Interviewer: The target is a bacterial phosphatidylserine/phosphatidylglycerophosphate/cardiolipin synthase family protein.

Target sequence: MFNKVAPQISSVQKVTKPEKEILWPAQQGFGNLRNGDLTKFPEMEAIISRKHAEKINPLQTFWATFSSAQERLWIIDPYFFNPEKNKGSRQDRIKFVIDQLHETLDAYDIKIITKSHNTITNKNVDDDILRQFKEHVLLLNGFRVKGQEKCNIDIKFNLTTNFDHIHDRFAIIDDELWHFGATVGGFHSQVSAASRGWDASEHGAIEFFNLVWSAEGTVGKK

Starting minibinder: SIAAALESVLEALRDLARKGLLPEDFPREEFQRAAAIARLGNGSEEEIAEFVRLFRKIIAEAEQ

This is the structural model for those sequences.
């Protein structure tokens, strides 16, 4: 008589999403004994320390979330592979991002939209960037088990530096939207914040990303 | 050193992965923990020795 009521569909729902936060990247090792509270605007000493650091500490909270993704890792940022002068090389940036794609990564849908890095004297830079990521994804796929979705990566280099119709820089990790005041991942030396916790579908970021992704050579014109 | 041995077995496992030679029941969780220890430079000597033993066995079986 006392039937168990039909289970609440809780067995199929994720319980929570991260709370909405604003995070302020800080520079470790310059007067700070510990990472400060990243939800607070940084103190002047931390701002100056980061600006003058030779290597910029990226936003660890973002990269931990990135590495733990279950399905989707999408980034749009024209300067994603374009480090500041004297703050490391492009190759350093590429290696850092590859290192965050852990061999046990669960995500399987990786897309990056950025600008071309080819020059008049070297027209192979973009292809070399993509090759390095595809070689790493081949390694990732060697660790996947039967029935696990094979990981795929693609990078589009068609976003121009003079495109004034898209100023935002953001990442979509699974269903979570991350918006950055500067380079995605928190690599910029100047004060810039990240905002996280927004539903990427509800706020139209997935639809926008797909629009840009599908545009054939038209993004960045005009 | 035991830390160097861990790095060596992790790289051997990566080579097997590139060739598609890891077993279907490969212990991904143990690999994830060992890779984190190697990356962070933490972990007791005893923990690392256990990972090295486990992974050497897997490597030996895969190379048969």
């Amino acid at each position: 008589m006392f039937n168990k009521v039909a289970p609440q569909i809780s067995s199929v729902q994720k319980v929570t999403k991260p709370e909405k936060e604003i995070l302020w990247p800080a520079q470790q090792g310059f007067g700070n004994l510990r990472n400060g509270d990243l939800t607070k605007f940084p103190e002047m000493e931390a701002i100056i320390s980061r600006k003058h650091a030779e290597k910029i500490n990226p936003l660890q909270t973002f990269w931990a979330t990135f590495s733990s993704a279950q399905e989707r890792l999408w980034i749009i940022d024209p300067y994603f592979f374009n480090p500041e002068k004297n703050k490391g090389s492009r190759q350093d940036r590429i290696k850092f991002v590859i290192d965050q794609l852990h061999e046990t990564l669960d995500a399987y849908d990786i897309k990056i939209i950025t600008k071309s890095h080819n020059t008049i004297t070297n027209k192979n830079v973009d292809d070399d960037i993509l090759r390095q990521f595809k070689e790493h994804v081949l390694l990732l796929n060697g660790f996947r088990v039967k029935g696990q979705e094979k990981c795929n990566i693609d990078i589009k280099f068609n976003l121009t530096t003079n495109f004034d119709h898209i100023h935002d820089r953001f990442a979509i990790i699974d269903d979570e939207l991350w918006h950055f005041g500067a380079t995605v991942g928190g690599f910029h030396s100047q004060v810039s914040a990240a905002s996280r916790g927004w539903d990427a579908s509800e706020h139209g970021a997935i639809e926008f990303f797909n629009l840009v992704w599908s545009a054939e050579g038209t993004v960045g014109k005009k | 050193s035991i830390a160097a041995a861990l790095e060596s077995v992790l790289e051997a496992l990566r080579d097997l992965a590139r060739k598609g030679l890891l077993p279907e029941d490969f212990p991904r969780e143990e690999f994830q923990r060992a890779a984190a220890i190697a990356r962070l430079g933490n972990g007791s000597e005893e923990e690392i020795a256990e990972f090295v033993r486990l992974f050497r066995k897997i490597i030996a079986e895969a190379e048969q």

Designer: Every structure and binding outcome here comes from computation, not experiment.

Interviewer: Should the binder variant R28F+Q32Y be considered a downgrade from the start?

Designer: Yes, a large predicted downgrade. In binder helix 2, R28 forms a salt bridge with target D106 and hydrogen bonds to the backbone of target T104 and F143, while Q32 only grazes T104. Phenylalanine cannot supply those polar bonds, which may be why this design has no reliable pose, though Q32Y could contribute. The start remains the working design.

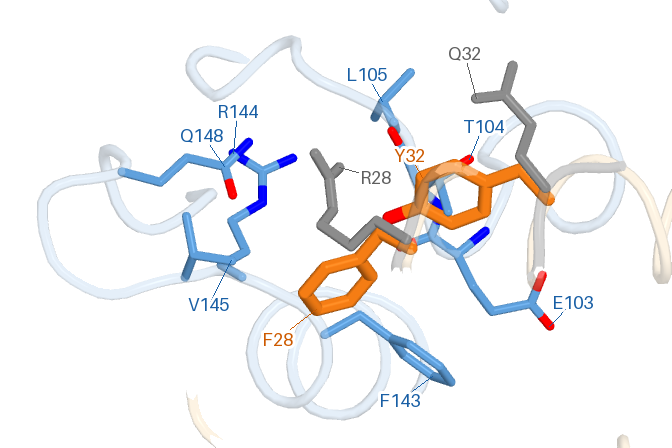
R28F+Q32Y overlaid on the earlier pose near target T104 and F143, with old side chains gray, new ones orange and target residues blue. Throughout, dashed lines are the polar contacts of just the one model drawn; only those that persist from model to model count as bonds in the text.

Interviewer: Does R14A+L22V+F31L leave binding better or worse?

Designer: Worse, by prediction. Binder R14 in helix 1, L22 in the loop and F31 in helix 2 all rest against target F143, and R14 pairs with target E103. No dependable pose emerges, but shrinking all three plausibly uncovers the F143 ring, besides removing a charge.

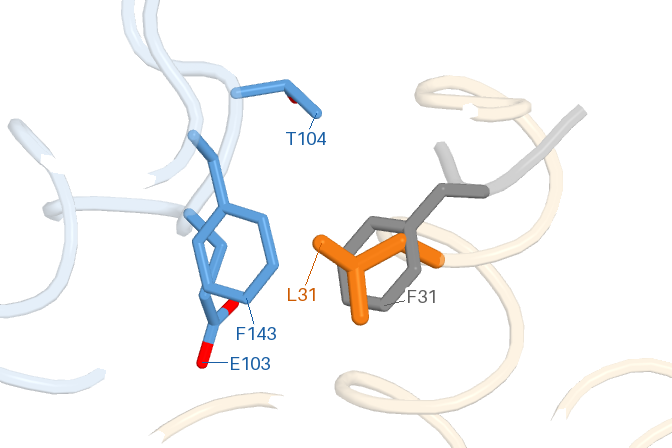
F31L beside target E103, T104 and F143.

Interviewer: Does R14L+F26V+R28F leave affinity intact?

Designer: No, predicted affinity drops. The binder gives up the arginines that pair with target E103 and D106, plus the loop ring that touches target F143. The new placement is uncertain, but hydrophobic side chains seem poor replacements beside those carboxylates.

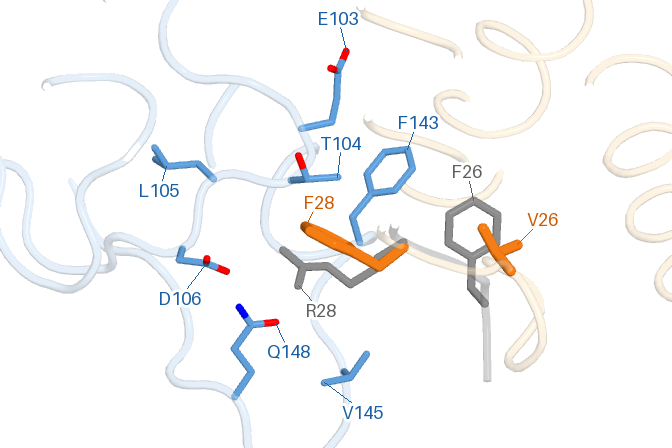
R28F and F26V overlaid on the earlier pose near target D106, F143 and V145.

Interviewer: How would binding shift with L13M+R18K+F31Y?

Designer: It is expected to stay about level. In binder helix 1, M13 skims target F143 and K18 lies against target L139, like their predecessors. Y31 keeps the ring contacts and adds a hydrogen bond to target E103. The pose shifts, however, and binder R28 loses target T104 while gaining a bond to the G142 backbone. Gains and losses may cancel, and the working design stays.

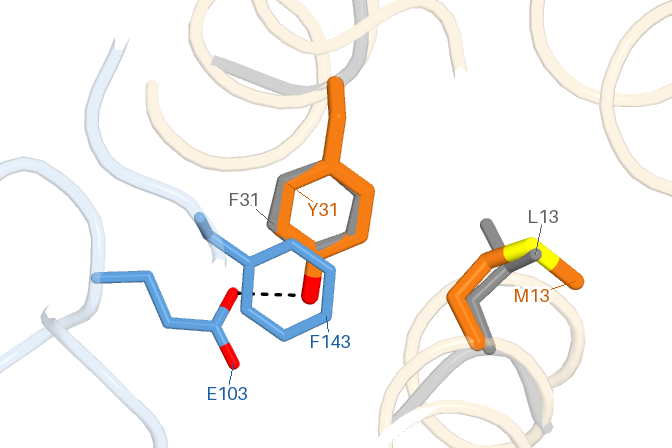
F31Y and L13M near target E103 and F143, with the old binder overlaid on the new pose.

Interviewer: Does R14K+E24D+F31H raise, lower or preserve binding?

Designer: It raises predicted binding greatly. Binder K14 keeps its packing but lacks the salt bridge to target E103, and the shorter D24 only brushes target K146. H31 stays on target F143 and touches T104 in place of E103. Elsewhere, binder L13 settles against F143, and R28 trades a bond to the F143 backbone for one to that of target L105. A smaller, more polar ring at 31 may suit this partly polar patch, but the contacts don't clearly explain so large a gain. All three substitutions enter the working design.

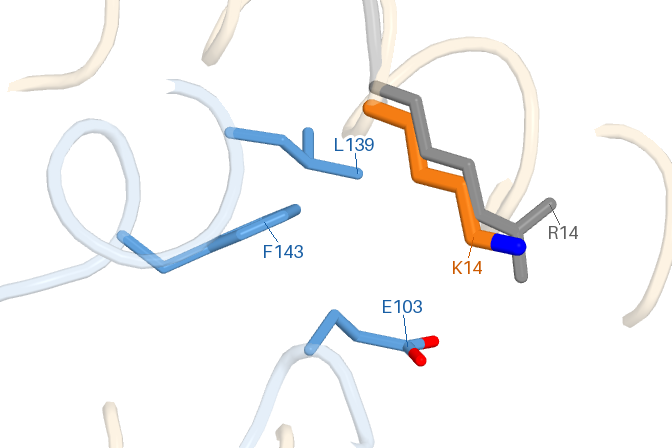
R14K beside target E103, L139 and F143.

Interviewer: Is A17G+F26Y+R39A a downgrade from that working design?

Designer: Yes, a steep one in the predictions, with no trustworthy pose. In helix 1, binder A17 fits against target G142 and F143, and glycine removes its methyl group and tends to loosen helices. The design also adds a hydroxyl to the loop ring on F143 and truncates binder R39, which touched target H102, so the blame cannot be apportioned.

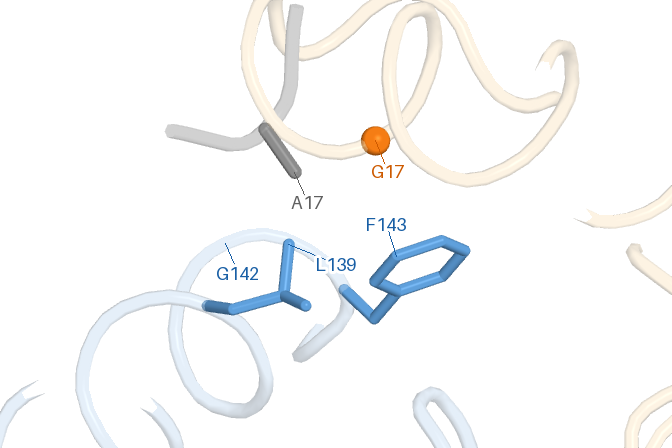
A17G beside target L139, G142 and F143.

Interviewer: Tell me whether L22Q+H31T makes binding better or worse.

Designer: Far worse, as modelled. Binder L22 and H31 both touch target F143. Glutamine makes the first position polar, and threonine removes the ring from the second. Without a settled pose, I can only infer that the enclosure around F143 suffers.

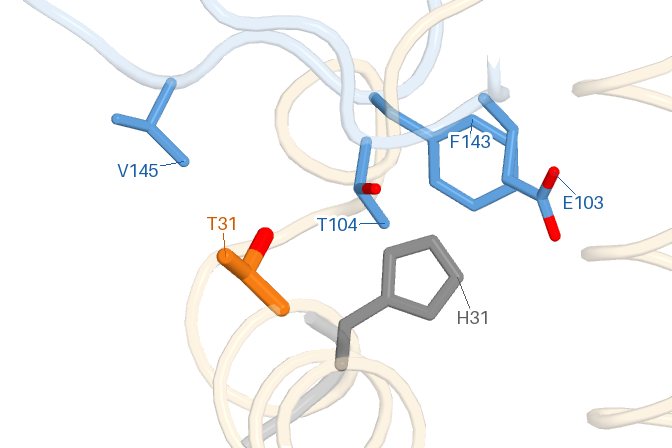
H31T overlaid on the earlier pose near target E103, T104 and F143.

Interviewer: Is affinity unchanged by K14R+F26Y?

Designer: No, computed affinity increases. Binder R14 regains the salt bridge to target E103, perhaps through arginine's longer reach, and Y26 keeps a ring on target F143. Nearby, binder D24 now rests against target K146, and their backbones share a hydrogen bond, although binder R39 leaves target H102. Neither substitution is isolated, and both are carried forward.

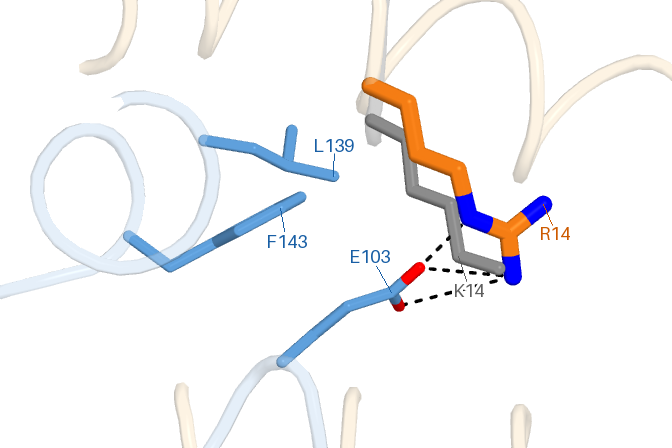
K14R beside target E103, L139 and F143.

Interviewer: How would binding shift if the binder took on Q32K+E63L?

Designer: It is predicted to strengthen. Binder K32 keeps glutamine's contact with target T104 and adds a salt bridge to target D106, while binder H31 gains packing against target E103. Position 63, in binder helix 3, has no lasting target contact before or after. The new charge pair is the likelier explanation, though it isn't tested alone. Both join the working design.

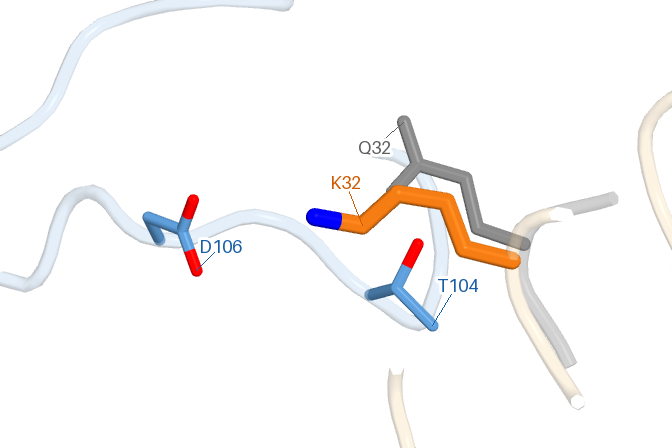
Q32K beside target T104 and D106.

Interviewer: Indicate whether R14I+K32L raises, lowers or preserves binding.

Designer: It lowers predicted binding sharply and leaves the pose unresolved. Binder R14 and K32 pair with target E103 and D106, respectively. Isoleucine and leucine offer packing but no charge, so losing both salt bridges is a plausible cause.

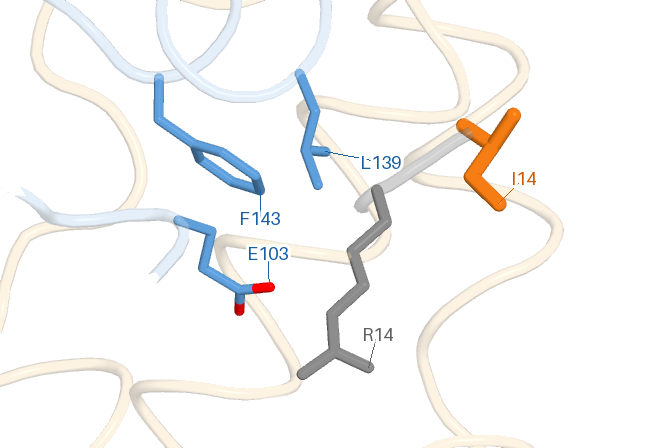
R14I overlaid on the earlier pose near target E103, L139 and F143.

Interviewer: Should D24S+K32Q count as a downgrade?

Designer: Yes, a predicted downgrade. Binder S24 retains the backbone hydrogen bond with target K146 but no longer packs against it. Binder Q32 still touches target T104 but cannot form the salt bridge to D106. Either loss could matter.

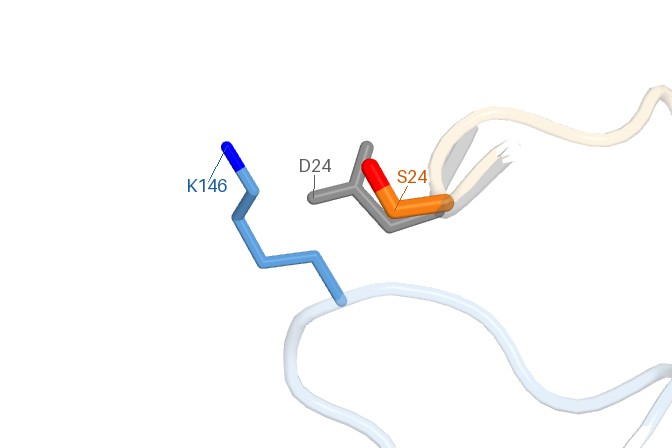
D24S beside target K146.

Interviewer: Is binding better or worse with A17I+D24T?

Designer: It is computed to be much worse. Binder A17 sits close against target G142 and F143, where a bulky isoleucine may not fit. Threonine at 24 could also disturb the binder loop's hold on target K146. There is no reliable pose to check either idea.

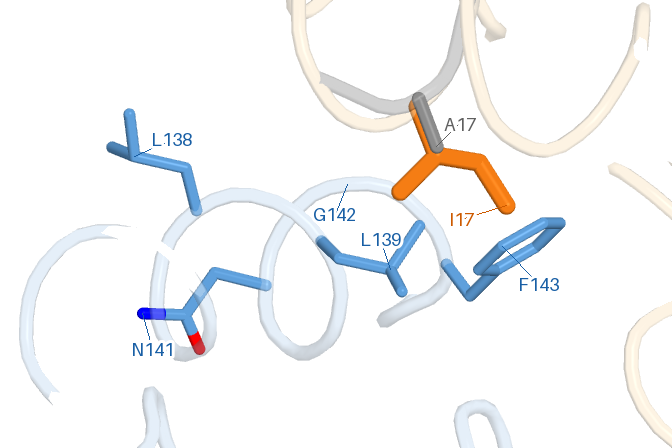
A17I overlaid on the earlier pose near target L139, G142 and F143.

Interviewer: Does A17N+Y26F leave affinity intact?

Designer: No, modelled affinity falls a long way. Binder N17 gains a hydrogen bond to the backbone of target L139, and F26 still touches target F143. But the pose shifts: position 17 leaves target G142, binder R14 leaves L139, and binder D24 loses its bond and packing with target K146. The new hydrogen bond apparently cannot repay that disruption.

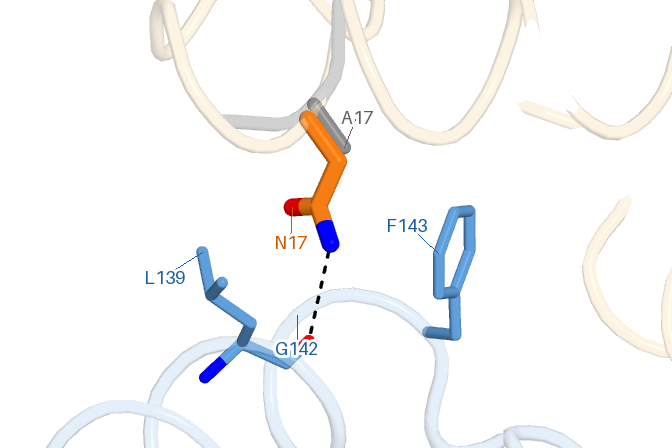
A17N near target L139, G142 and F143, with the old binder overlaid on the new pose.

Interviewer: What would A17G+L22F+D24I do to binding?

Designer: It is expected to weaken greatly, with no clear placement on the target. Around target F143, the binder loses a methyl at 17 and gains bulk at 22, while the aspartate beside target K146 turns hydrophobic. Any of these could spoil the fit.

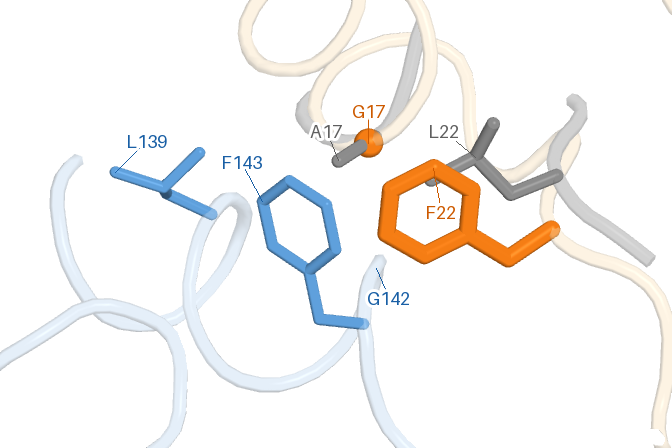
A17G and L22F overlaid on the earlier pose near target L139, G142 and F143.

Interviewer: Does D24A+H31E raise, lower or preserve binding?

Designer: It lowers computed binding severely. In the working design, binder H31 hydrogen bonds to target E103 and touches T104 and F143. Glutamate would bring a negative charge near E103, while alanine trims the binder side chain beside target K146. Repulsion is plausible, but the new pose is too uncertain to show it.

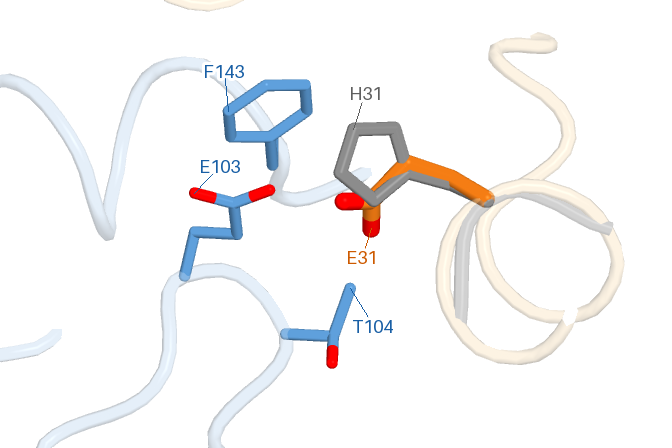
H31E overlaid on the earlier pose near target E103, T104 and F143.

Interviewer: Would R18K+R28K be a downgrade?

Designer: Yes, a major one by prediction. Binder K18 still lies against target L139. Binder K28 keeps the salt bridge to target D106 and the hydrogen bond to Q148, but loses arginine's bonds to the backbone of target T104, L105 and F143, along with its V145 contact. R18K appeared earlier in a neutral design, so suspicion falls on R28K. Arginine's guanidinium spreads hydrogen bond donors over a span that lysine's single amine cannot cover.

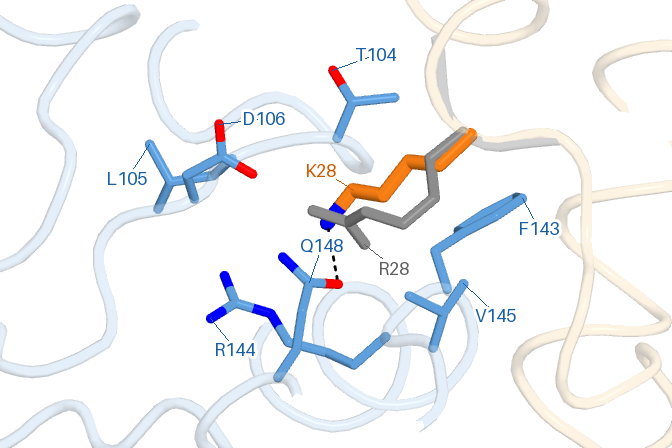
R28K near target T104, L105, D106 and F143, with the old binder overlaid on the new pose.

Interviewer: Tell me whether D25F+Y26V leaves binding better or worse.

Designer: Worse, the predictions say. In the binder loop, D25 only grazes target V145, and F25 finds no steady partner. V26 loses the ring's contact with target F143, and the bonds from binder D24 to target K146 and from binder R28 to F143 disappear. A ring at 26 may help position its neighbours.

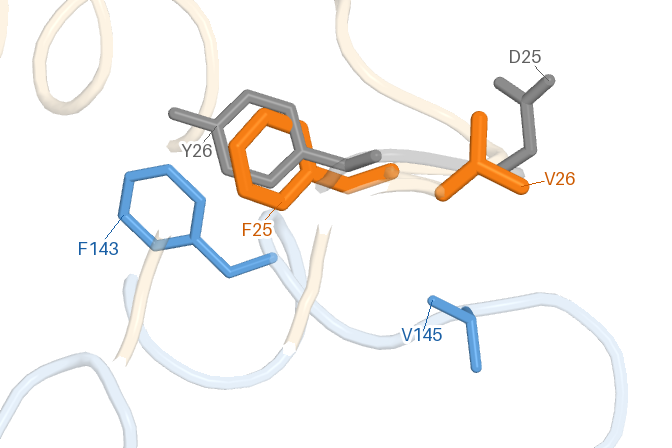
Y26V and D25F near target F143 and V145.

Interviewer: Does affinity stay intact with L22K+R28F?

Designer: No, predicted affinity drops steeply, and no convincing pose remains. Binder K22 puts a charge where leucine met target F143, and F28 cannot reproduce arginine's bonds to target D106, Q148 and the nearby backbone. Both could contribute.

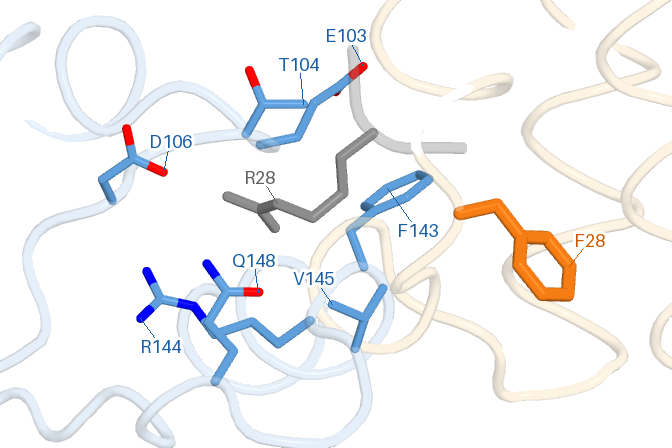
R28F overlaid on the earlier pose near target T104, D106, F143 and Q148.

Interviewer: Which design is best overall?

Designer: The working design carrying E24D+F26Y+F31H+Q32K+E63L, with position 14 back at its original arginine. It is predicted to bind far better than the start, with a confidently modelled interface.

Final sequence: SIAAALESVLEALRDLARKGLLPDDYPREEHKRAAAIARLGNGSEEEIAEFVRLFRKIIAEALQ

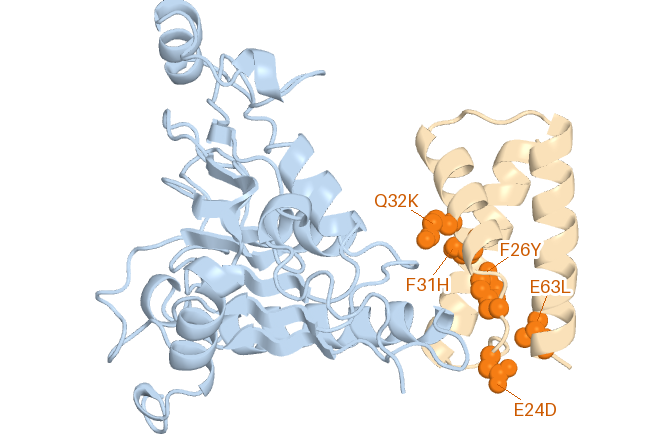
The whole final complex, with the target pale blue, the binder pale orange and side chains that differ from the start as orange spheres.

Interviewer: What does this target want from a binder?

Designer: The predictions favor a snug enclosure around target F143, built from binder L13, R14, A17, L22, Y26 and H31, with R18 against target L139. That suggests a small alanine at 17, leucine at 22, an aromatic ring at 26 and a ring at 31 that can hydrogen bond to target E103.

Around that core, they favor positive partners for the target's acids: binder R14 for E103, and binder R28 and K32 for D106. Position 28 appears to need arginine specifically, for its bonds to the target backbone. Aspartate suits binder position 24, where the loop meets target K146.

Designs fare worse in the predictions when they carry hydrophobic replacements at 14, 28 or 32, glycine or larger residues at 17, polar residues at 22, valine at 26 or an acid at 31. Because the substitutions always come in groups, each single-position preference remains an inference.